Mutations in a minibinder directed at cytochrome b561

A surface rich in arginine, lysine and histidine poses a difficult chemical problem, because its charged and polar groups are well solvated and a binder must compensate for the water it displaces. The site considered here, on cytochrome b561 from Pseudomonadota, was a largely helical surface of this kind, and the binder was an 89-residue miniprotein. All structures and effects on binding described below were computed, and none was measured.

Target sequence: MLNSTAQIETSNPSRLIRRLCKHWSHKFEVSFDDQQGRIAFGEAQCLLTAGTGSLTAQVQTEDEAQLTRMETVVADHLQRMSADETFNFVWQR

Starting binder sequence: NPNLVVDENSRDFKELVEGLRELAEAVGRISRREFRRRLRRAISRFARIHGIRLSEREFLHLASELYDVIKDGEPARNLARMFVNFAKD

Structure prediction before any mutation:
């Protein structure tokens, strides 16, 4: 199981969790509350955790190519969920 | 449609933004069913011009997302961008 994690600064991490999970709820199994979110992409998943002024996103996959792809997909979609913020994703493996 | 290219200074994009602004201003006074009806009308011309086709399921999902974002107070230009991004997927 491969993991990659990024933390971004945001004024409303809970809103990002809700928007991203709702966005994907018609395609994937999702669960979320104000503090945590999980999106299942089959064998892969994304975990979201709200912090103080921050959001942590973790991608877990069994395949390095899939991990790279999911880093990009998750970052792109999170950026779309906020109109007035620009995020800098630094993924740590 | 990954080939969708939208000029935000175009007349059709500006009309989309204006229609969505009017919808957002009305949201607190109308039912969810009326919201969906007006949303479909607000996006229809832009969708025809750009060849955007949404299934009933896709439309209902878009409507649910936009409803929540309107209640958060997002600007109409952002609503239009969300629709365009949804269409690209």
């Amino acid at each position: 199981m491969l993991n990659s994690t990024a933390q971004i600064e945001t004024s409303n991490p809970s809103r990002l969790i809700r928007r991203l999970c709702k966005h994907w709820s018609h395609k994937f199994e999702v669960s979320f509350d104000d503090q945590q979110g999980r999106i299942a992409f089959g064998e892969a998943q994304c975990l979201l955790t709200a912090g103080t002024g921050s959001l942590t996103a973790q991608v877990q996959t069994e395949d390095e190519a899939q991990l790279t792809r999911m880093e990009t997909v998750v970052a792109d979609h999170l950026q779309r969920m906020s109109a007035d913020e620009t995020f800098n994703f630094v993924w740590q493996r | 449609n990954p080939n969708l290219v939208v000029d935000e200074n175009s007349r059709d994009f500006k009309e989309l933004v204006e229609g969505l602004r009017e919808l957002a201003e009305a949201v607190g006074r109308i039912s969810r069913r009326e919201f969906r009806r007006r949303l479909r009308r607000a996006i229809s011309r832009f969708a025809r011009i750009h060849g955007i086709r949404l299934s009933e399921r896709e439309f209902l999902h878009l409507a649910s997302e936009l409803y929540d974002v309107i209640k958060d107070g997002e600007p109409a230009r952002n609503l239009a961008r969300m629709f365009v991004n949804f269409a690209k997927d």

Each step was compared with the parent sequence, meaning the best design up to that point.

In the first step, Glu65→Thr in the binder's third helix greatly reduced predicted binding. Glu65 had hydrogen-bonded to target His23 and rested against it, whereas the variant could not be placed on the target with confidence. Threonine is shorter and branched near the backbone, so it probably lacked the reach and may have suited the helix less well.

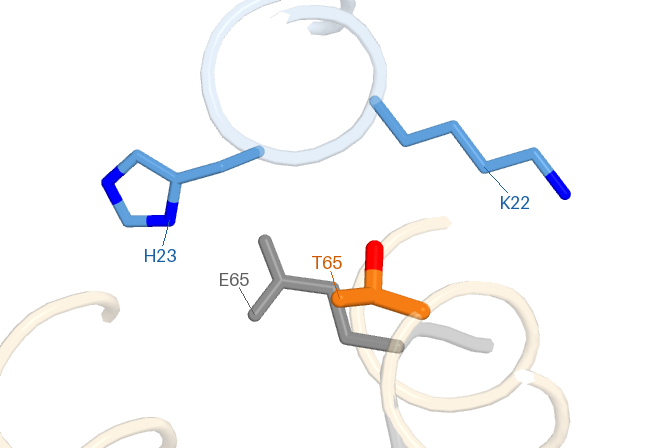
Glu65→Thr near target Lys22 and His23, with the old side chain in gray, the new one in orange and target residues in blue. The close-ups each come from a single predicted structure, whose polar contacts are dashed; the text goes by what most predictions agree on, which may be fewer bonds.

Glu65→Asn, at the same position, reduced predicted binding. Asparagine can form hydrogen bonds, but no reliable complex emerged to show it taking over the one to target His23. A polar group alone was apparently no substitute for the length and charge of glutamate.

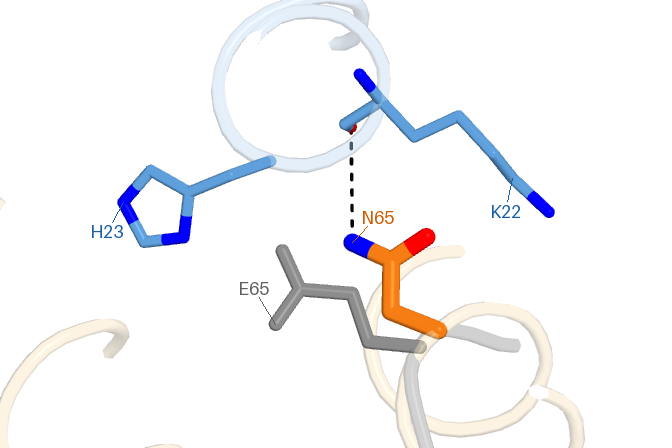
Glu65→Asn beside target Lys22 and His23.

With Glu74→Ser, in the loop between the binder's third and fourth helices, predicted binding was sharply reduced. The glutamate had lain against target Arg19 and formed a salt bridge with it. The variant's position was uncertain, but a small, neutral serine would be expected to give up both interactions.

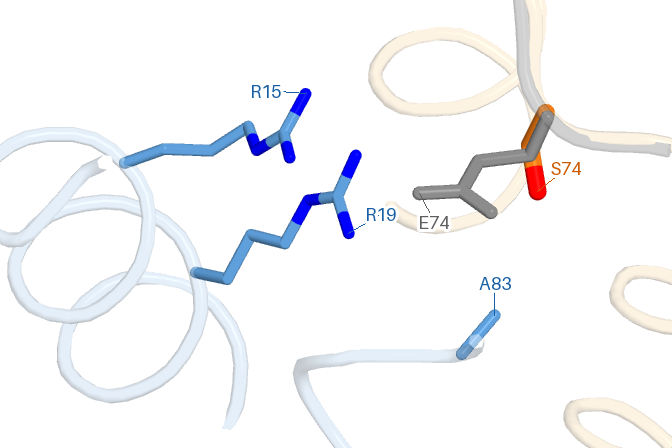
Glu74→Ser overlaid on the parent's pose, with target Arg15, Arg19 and Ala83.

Glu65→Asp reduced predicted binding and left the binding geometry unresolved. Aspartate keeps the negative charge but is one methylene shorter, which suggested that the contact with target His23 depended on reach and could not be sustained by charge alone. Glu65 was retained.

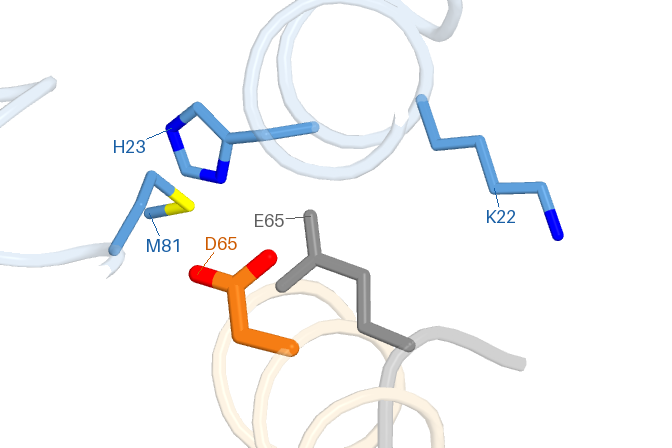
Glu65→Asp with target Lys22, His23 and Met81.

After Arg57→Asp, earlier in the third helix, predicted binding was essentially unchanged. Neither residue made a persistent contact with the target, which probably explained why even a charge reversal was tolerated. The mutation was not carried forward.

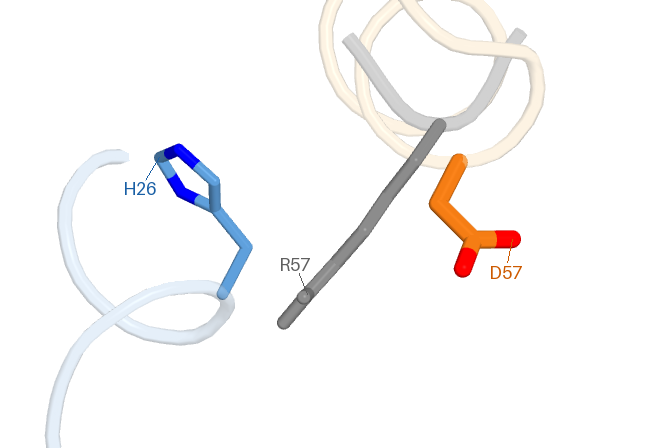
Arg57→Asp shown with target His26.

His61→Tyr, one turn further along, strongly reduced predicted binding. His61 had donated or accepted hydrogen bonds involving the backbone of target Lys22 and His23, and had both hydrogen-bonded to and packed against His26. No dependable pose was found with tyrosine, whose larger ring and distant hydroxyl probably could not reproduce the geometry of the imidazole nitrogens.

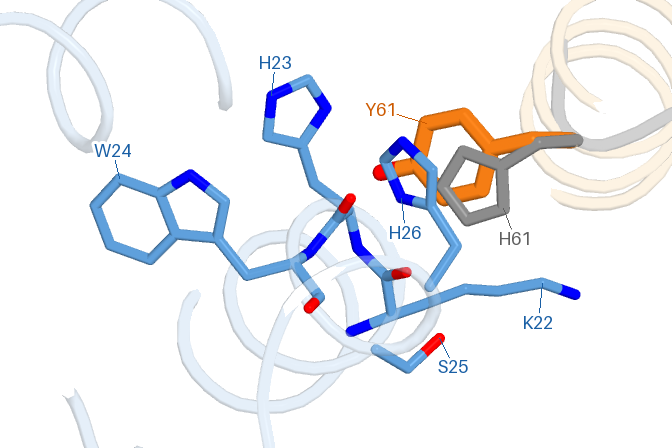
His61→Tyr superimposed on the parent's pose, with target residues Lys22 through His26.

Predicted binding was greatly reduced by Asp72→Ser, near the end of the third helix. Aspartate had formed a salt bridge with target Arg19, and the serine variant had no well-defined placement. A neutral hydroxyl was presumably a poor replacement for a carboxylate facing arginine.

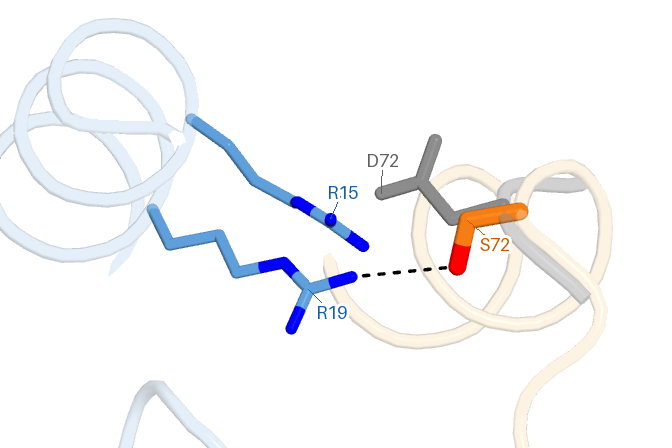
Asp72→Ser near target Arg15 and Arg19.

The next mutation, Asp68→Lys in the third helix, severely reduced predicted binding. Asp68 had sat against target Lys22 in a salt bridge. The mutation would turn that attraction into repulsion between two lysines, although the modelled complex was too uncertain to confirm this.

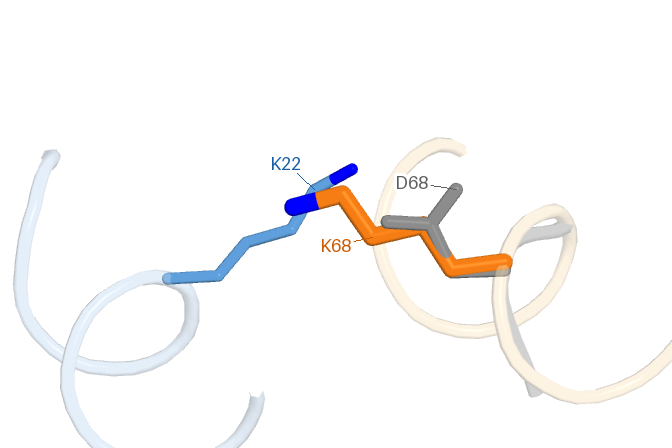
Asp68→Lys overlaid on the parent's pose, with target Lys22.

Glu74→Tyr, in the binder's loop, left predicted binding much reduced. An aromatic ring can stack against arginine, but no credible arrangement replaced the original packing and salt bridge with target Arg19. Since both a small and a large neutral residue fared badly, the negative charge seemed to be what mattered here.

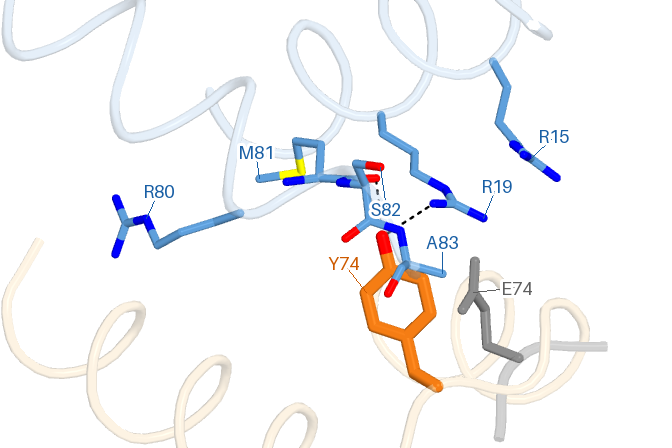
Glu74→Tyr with target Arg15, Arg19 and Arg80 through Ala83.

At the binder's C-terminus, Asp89→Ser reduced predicted binding. Asp89 had made a salt bridge with target Arg80, and without it the binder was not reliably positioned. This ion pair may have helped to secure the end of the chain on a second target helix.

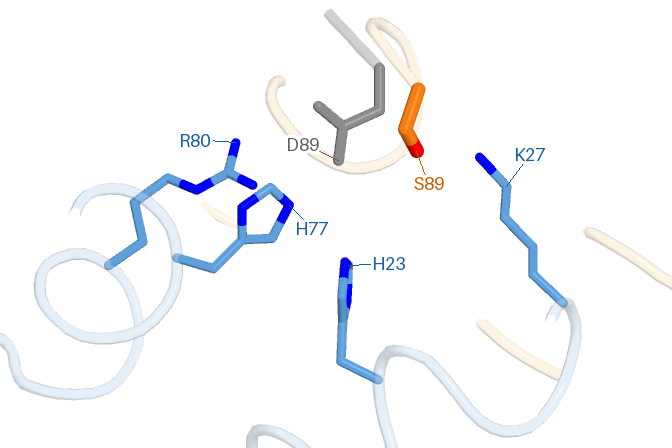
Asp89→Ser among target His23, Lys27, His77 and Arg80.

When Asp68→Val was introduced, predicted binding was reduced. Valine cannot form the salt bridge to target Lys22, and the variant gave no trustworthy pose. The penalty was smaller than with lysine, consistent with removal of a favorable charge costing less than its reversal.

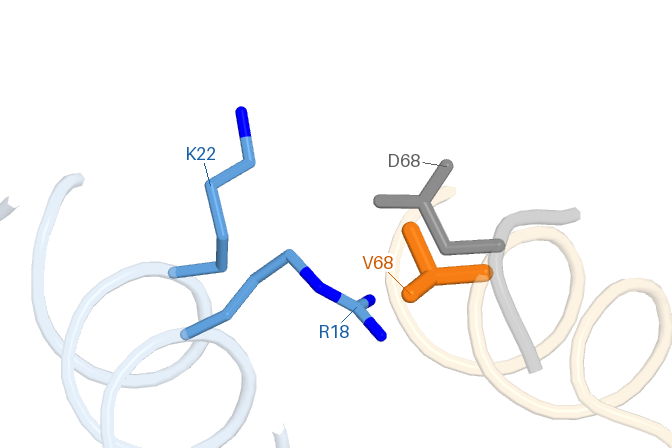
Asp68→Val beside target Arg18 and Lys22.

Asp72→Ala reduced predicted binding by a large margin. It removed the carboxylate that had paired with target Arg19, and the binder's placement became ambiguous. Because alanine suits helices well yet fared like serine, the lost charge was a likelier cause than a weakened helix.

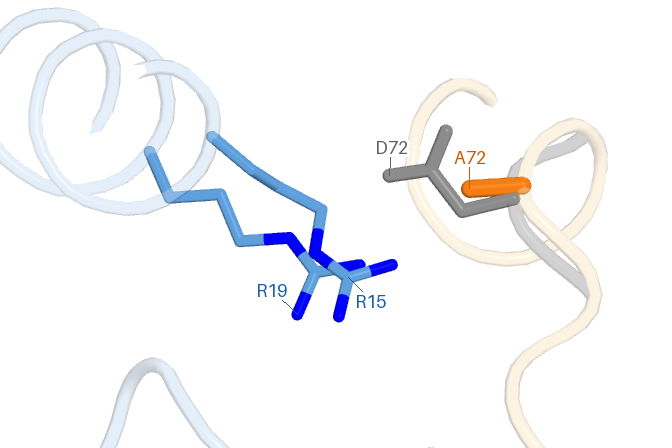
Asp72→Ala superimposed on the parent's pose, with target Arg15 and Arg19.

For Val69→Ala, also in the third helix, predicted binding was reduced. Valine had packed against target Arg19, whereas the contacts of alanine could not be established. Arginine has a nonpolar stem as well as a charged tip, and a lone methyl group may have covered too little of it.

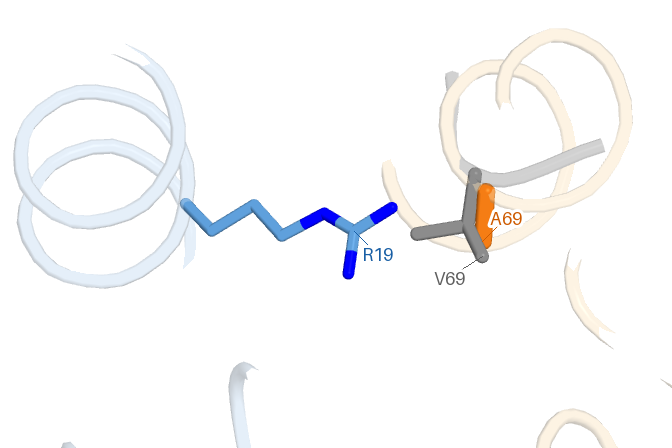
Val69→Ala next to target Arg19.

Arg57→Gln left predicted binding about the same. Like the arginine it replaced, glutamine did not engage the target consistently, so there was apparently little to lose or gain. The starting design remained the parent sequence.

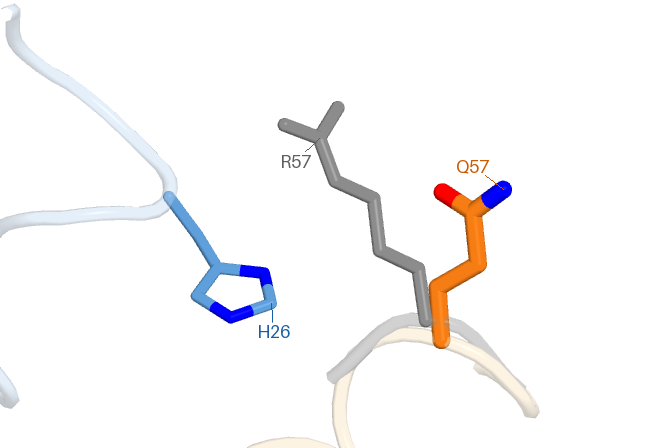
Arg57→Gln shown with target His26.

Met82→Trp, in the binder's fourth helix, greatly improved predicted binding. The methionine had made no lasting contact with the target, but tryptophan packed against target Arg19 and Met81. Its broad indole ring, well suited to lying against both arginine and methionine, probably filled space between these two parts of the site. The gain came even though binder Glu74 lost its packing against Arg19 and now lay close to the like-charged target Asp84. This variant became the parent sequence.

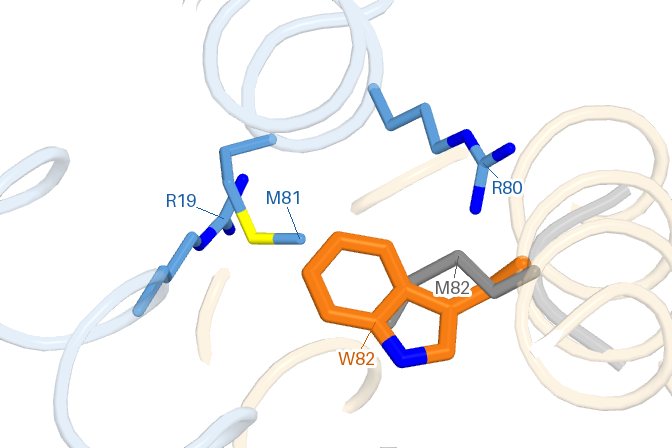
Met82→Trp with target Arg19, Arg80 and Met81.

On the Trp82 background, Arg57→Met reduced predicted binding. In this parent, Arg57 hydrogen-bonded to the backbone of target His26. Methionine kept no regular contact, and a salt bridge between binder Asp72 and target Arg18 also disappeared. Aspartate and glutamine had been tolerated when Arg57 had no steady partner, so the position may have mattered only once that hydrogen bond was present, although an effect specific to methionine could not be excluded. Arg57 was kept.

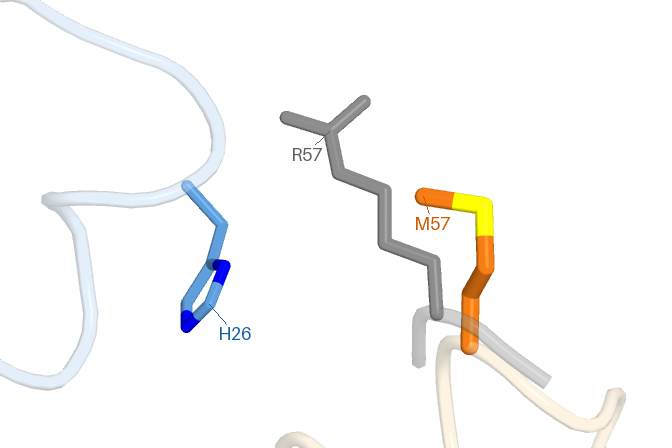
Arg57→Met shown with target His26.

Predicted binding was reduced by His61→Gly. In the parent, the histidine lay against target His23 and His26 and hydrogen-bonded to the latter, whereas glycine only grazed His26. Loss of the side chain was the likely cause, perhaps compounded by the flexibility of glycine within a helix, and the mutation was discarded.

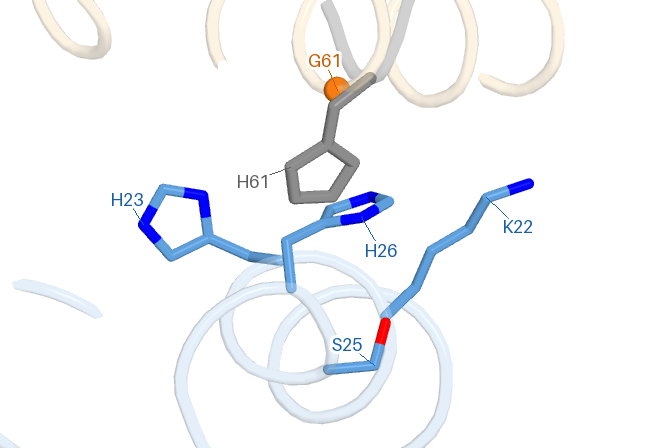
His61→Gly with target Lys22, His23, Ser25 and His26.

With Asn78→Phe, one helical turn from binder Trp82, predicted binding was greatly improved. Asparagine had touched target Ala83, while phenylalanine extended across Met81, Ser82 and Ala83, where a target helix gives way to a loop. This uncharged patch was probably better covered by a flat nonpolar ring than by a small amide. Binder Glu74 also regained its packing against target Arg19 and was no longer close to Asp84, which may have contributed. The mutation was kept.

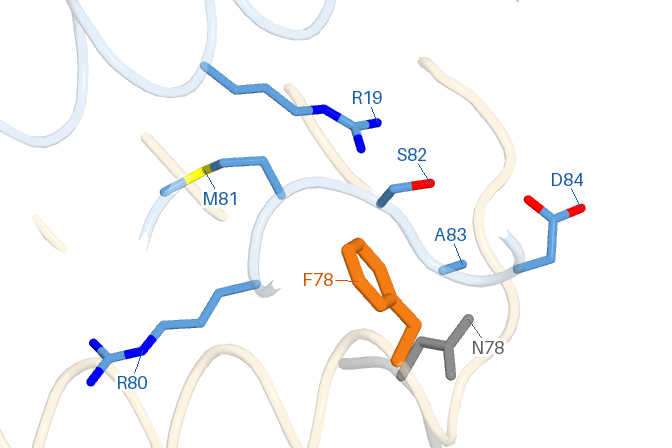
Asn78→Phe with target Arg19 and Arg80 through Asp84.

The best design overall was Asn78→Phe + Met82→Trp, which had a confidently modelled interface and greatly improved predicted binding relative to the start.

Final binder sequence: NPNLVVDENSRDFKELVEGLRELAEAVGRISRREFRRRLRRAISRFARIHGIRLSEREFLHLASELYDVIKDGEPARFLARWFVNFAKD

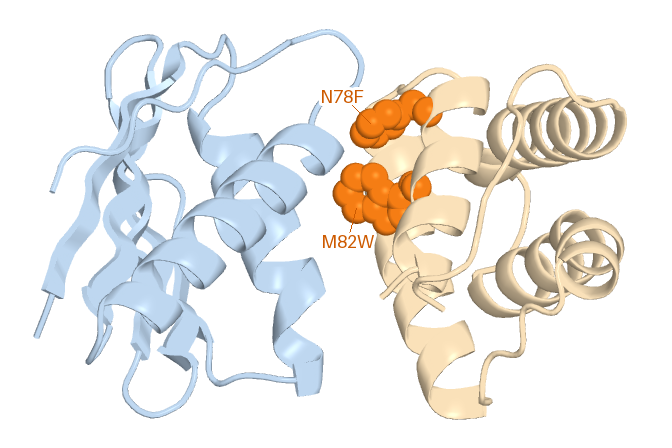
The whole final complex, with the target in pale blue, the binder in pale orange and the side chains introduced by Asn78→Phe + Met82→Trp as orange spheres.

Taken together, the predictions favored a binder that met the target's basic residues with carboxylates. In the final model, binder Asp68 paired with target Lys22, Asp72 with Arg18 and Arg19, Glu74 with Arg15 and Arg19, and Asp89 with Arg80. Around target Lys22, His23 and His26, they favored polar side chains of particular shape and length, namely histidine at binder position 61 and glutamate at 65. Binder Ser64 hydrogen-bonded to target Lys22 and binder Asn85 rested against target Arg80, but neither was varied.

The predicted gains came from large aromatic side chains on the binder's fourth helix, Phe78 and Trp82, which together covered target Arg19 and the stretch from Met81 to Ala83. Valine was preferred to alanine at binder position 69 in the starting design, and arginine to methionine at 57 once Trp82 was present. The predictions disfavored neutralizing or reversing the interfacial acids, shortening Glu65 even with its charge preserved, and exchanging His61 for either the bulkier tyrosine or glycine.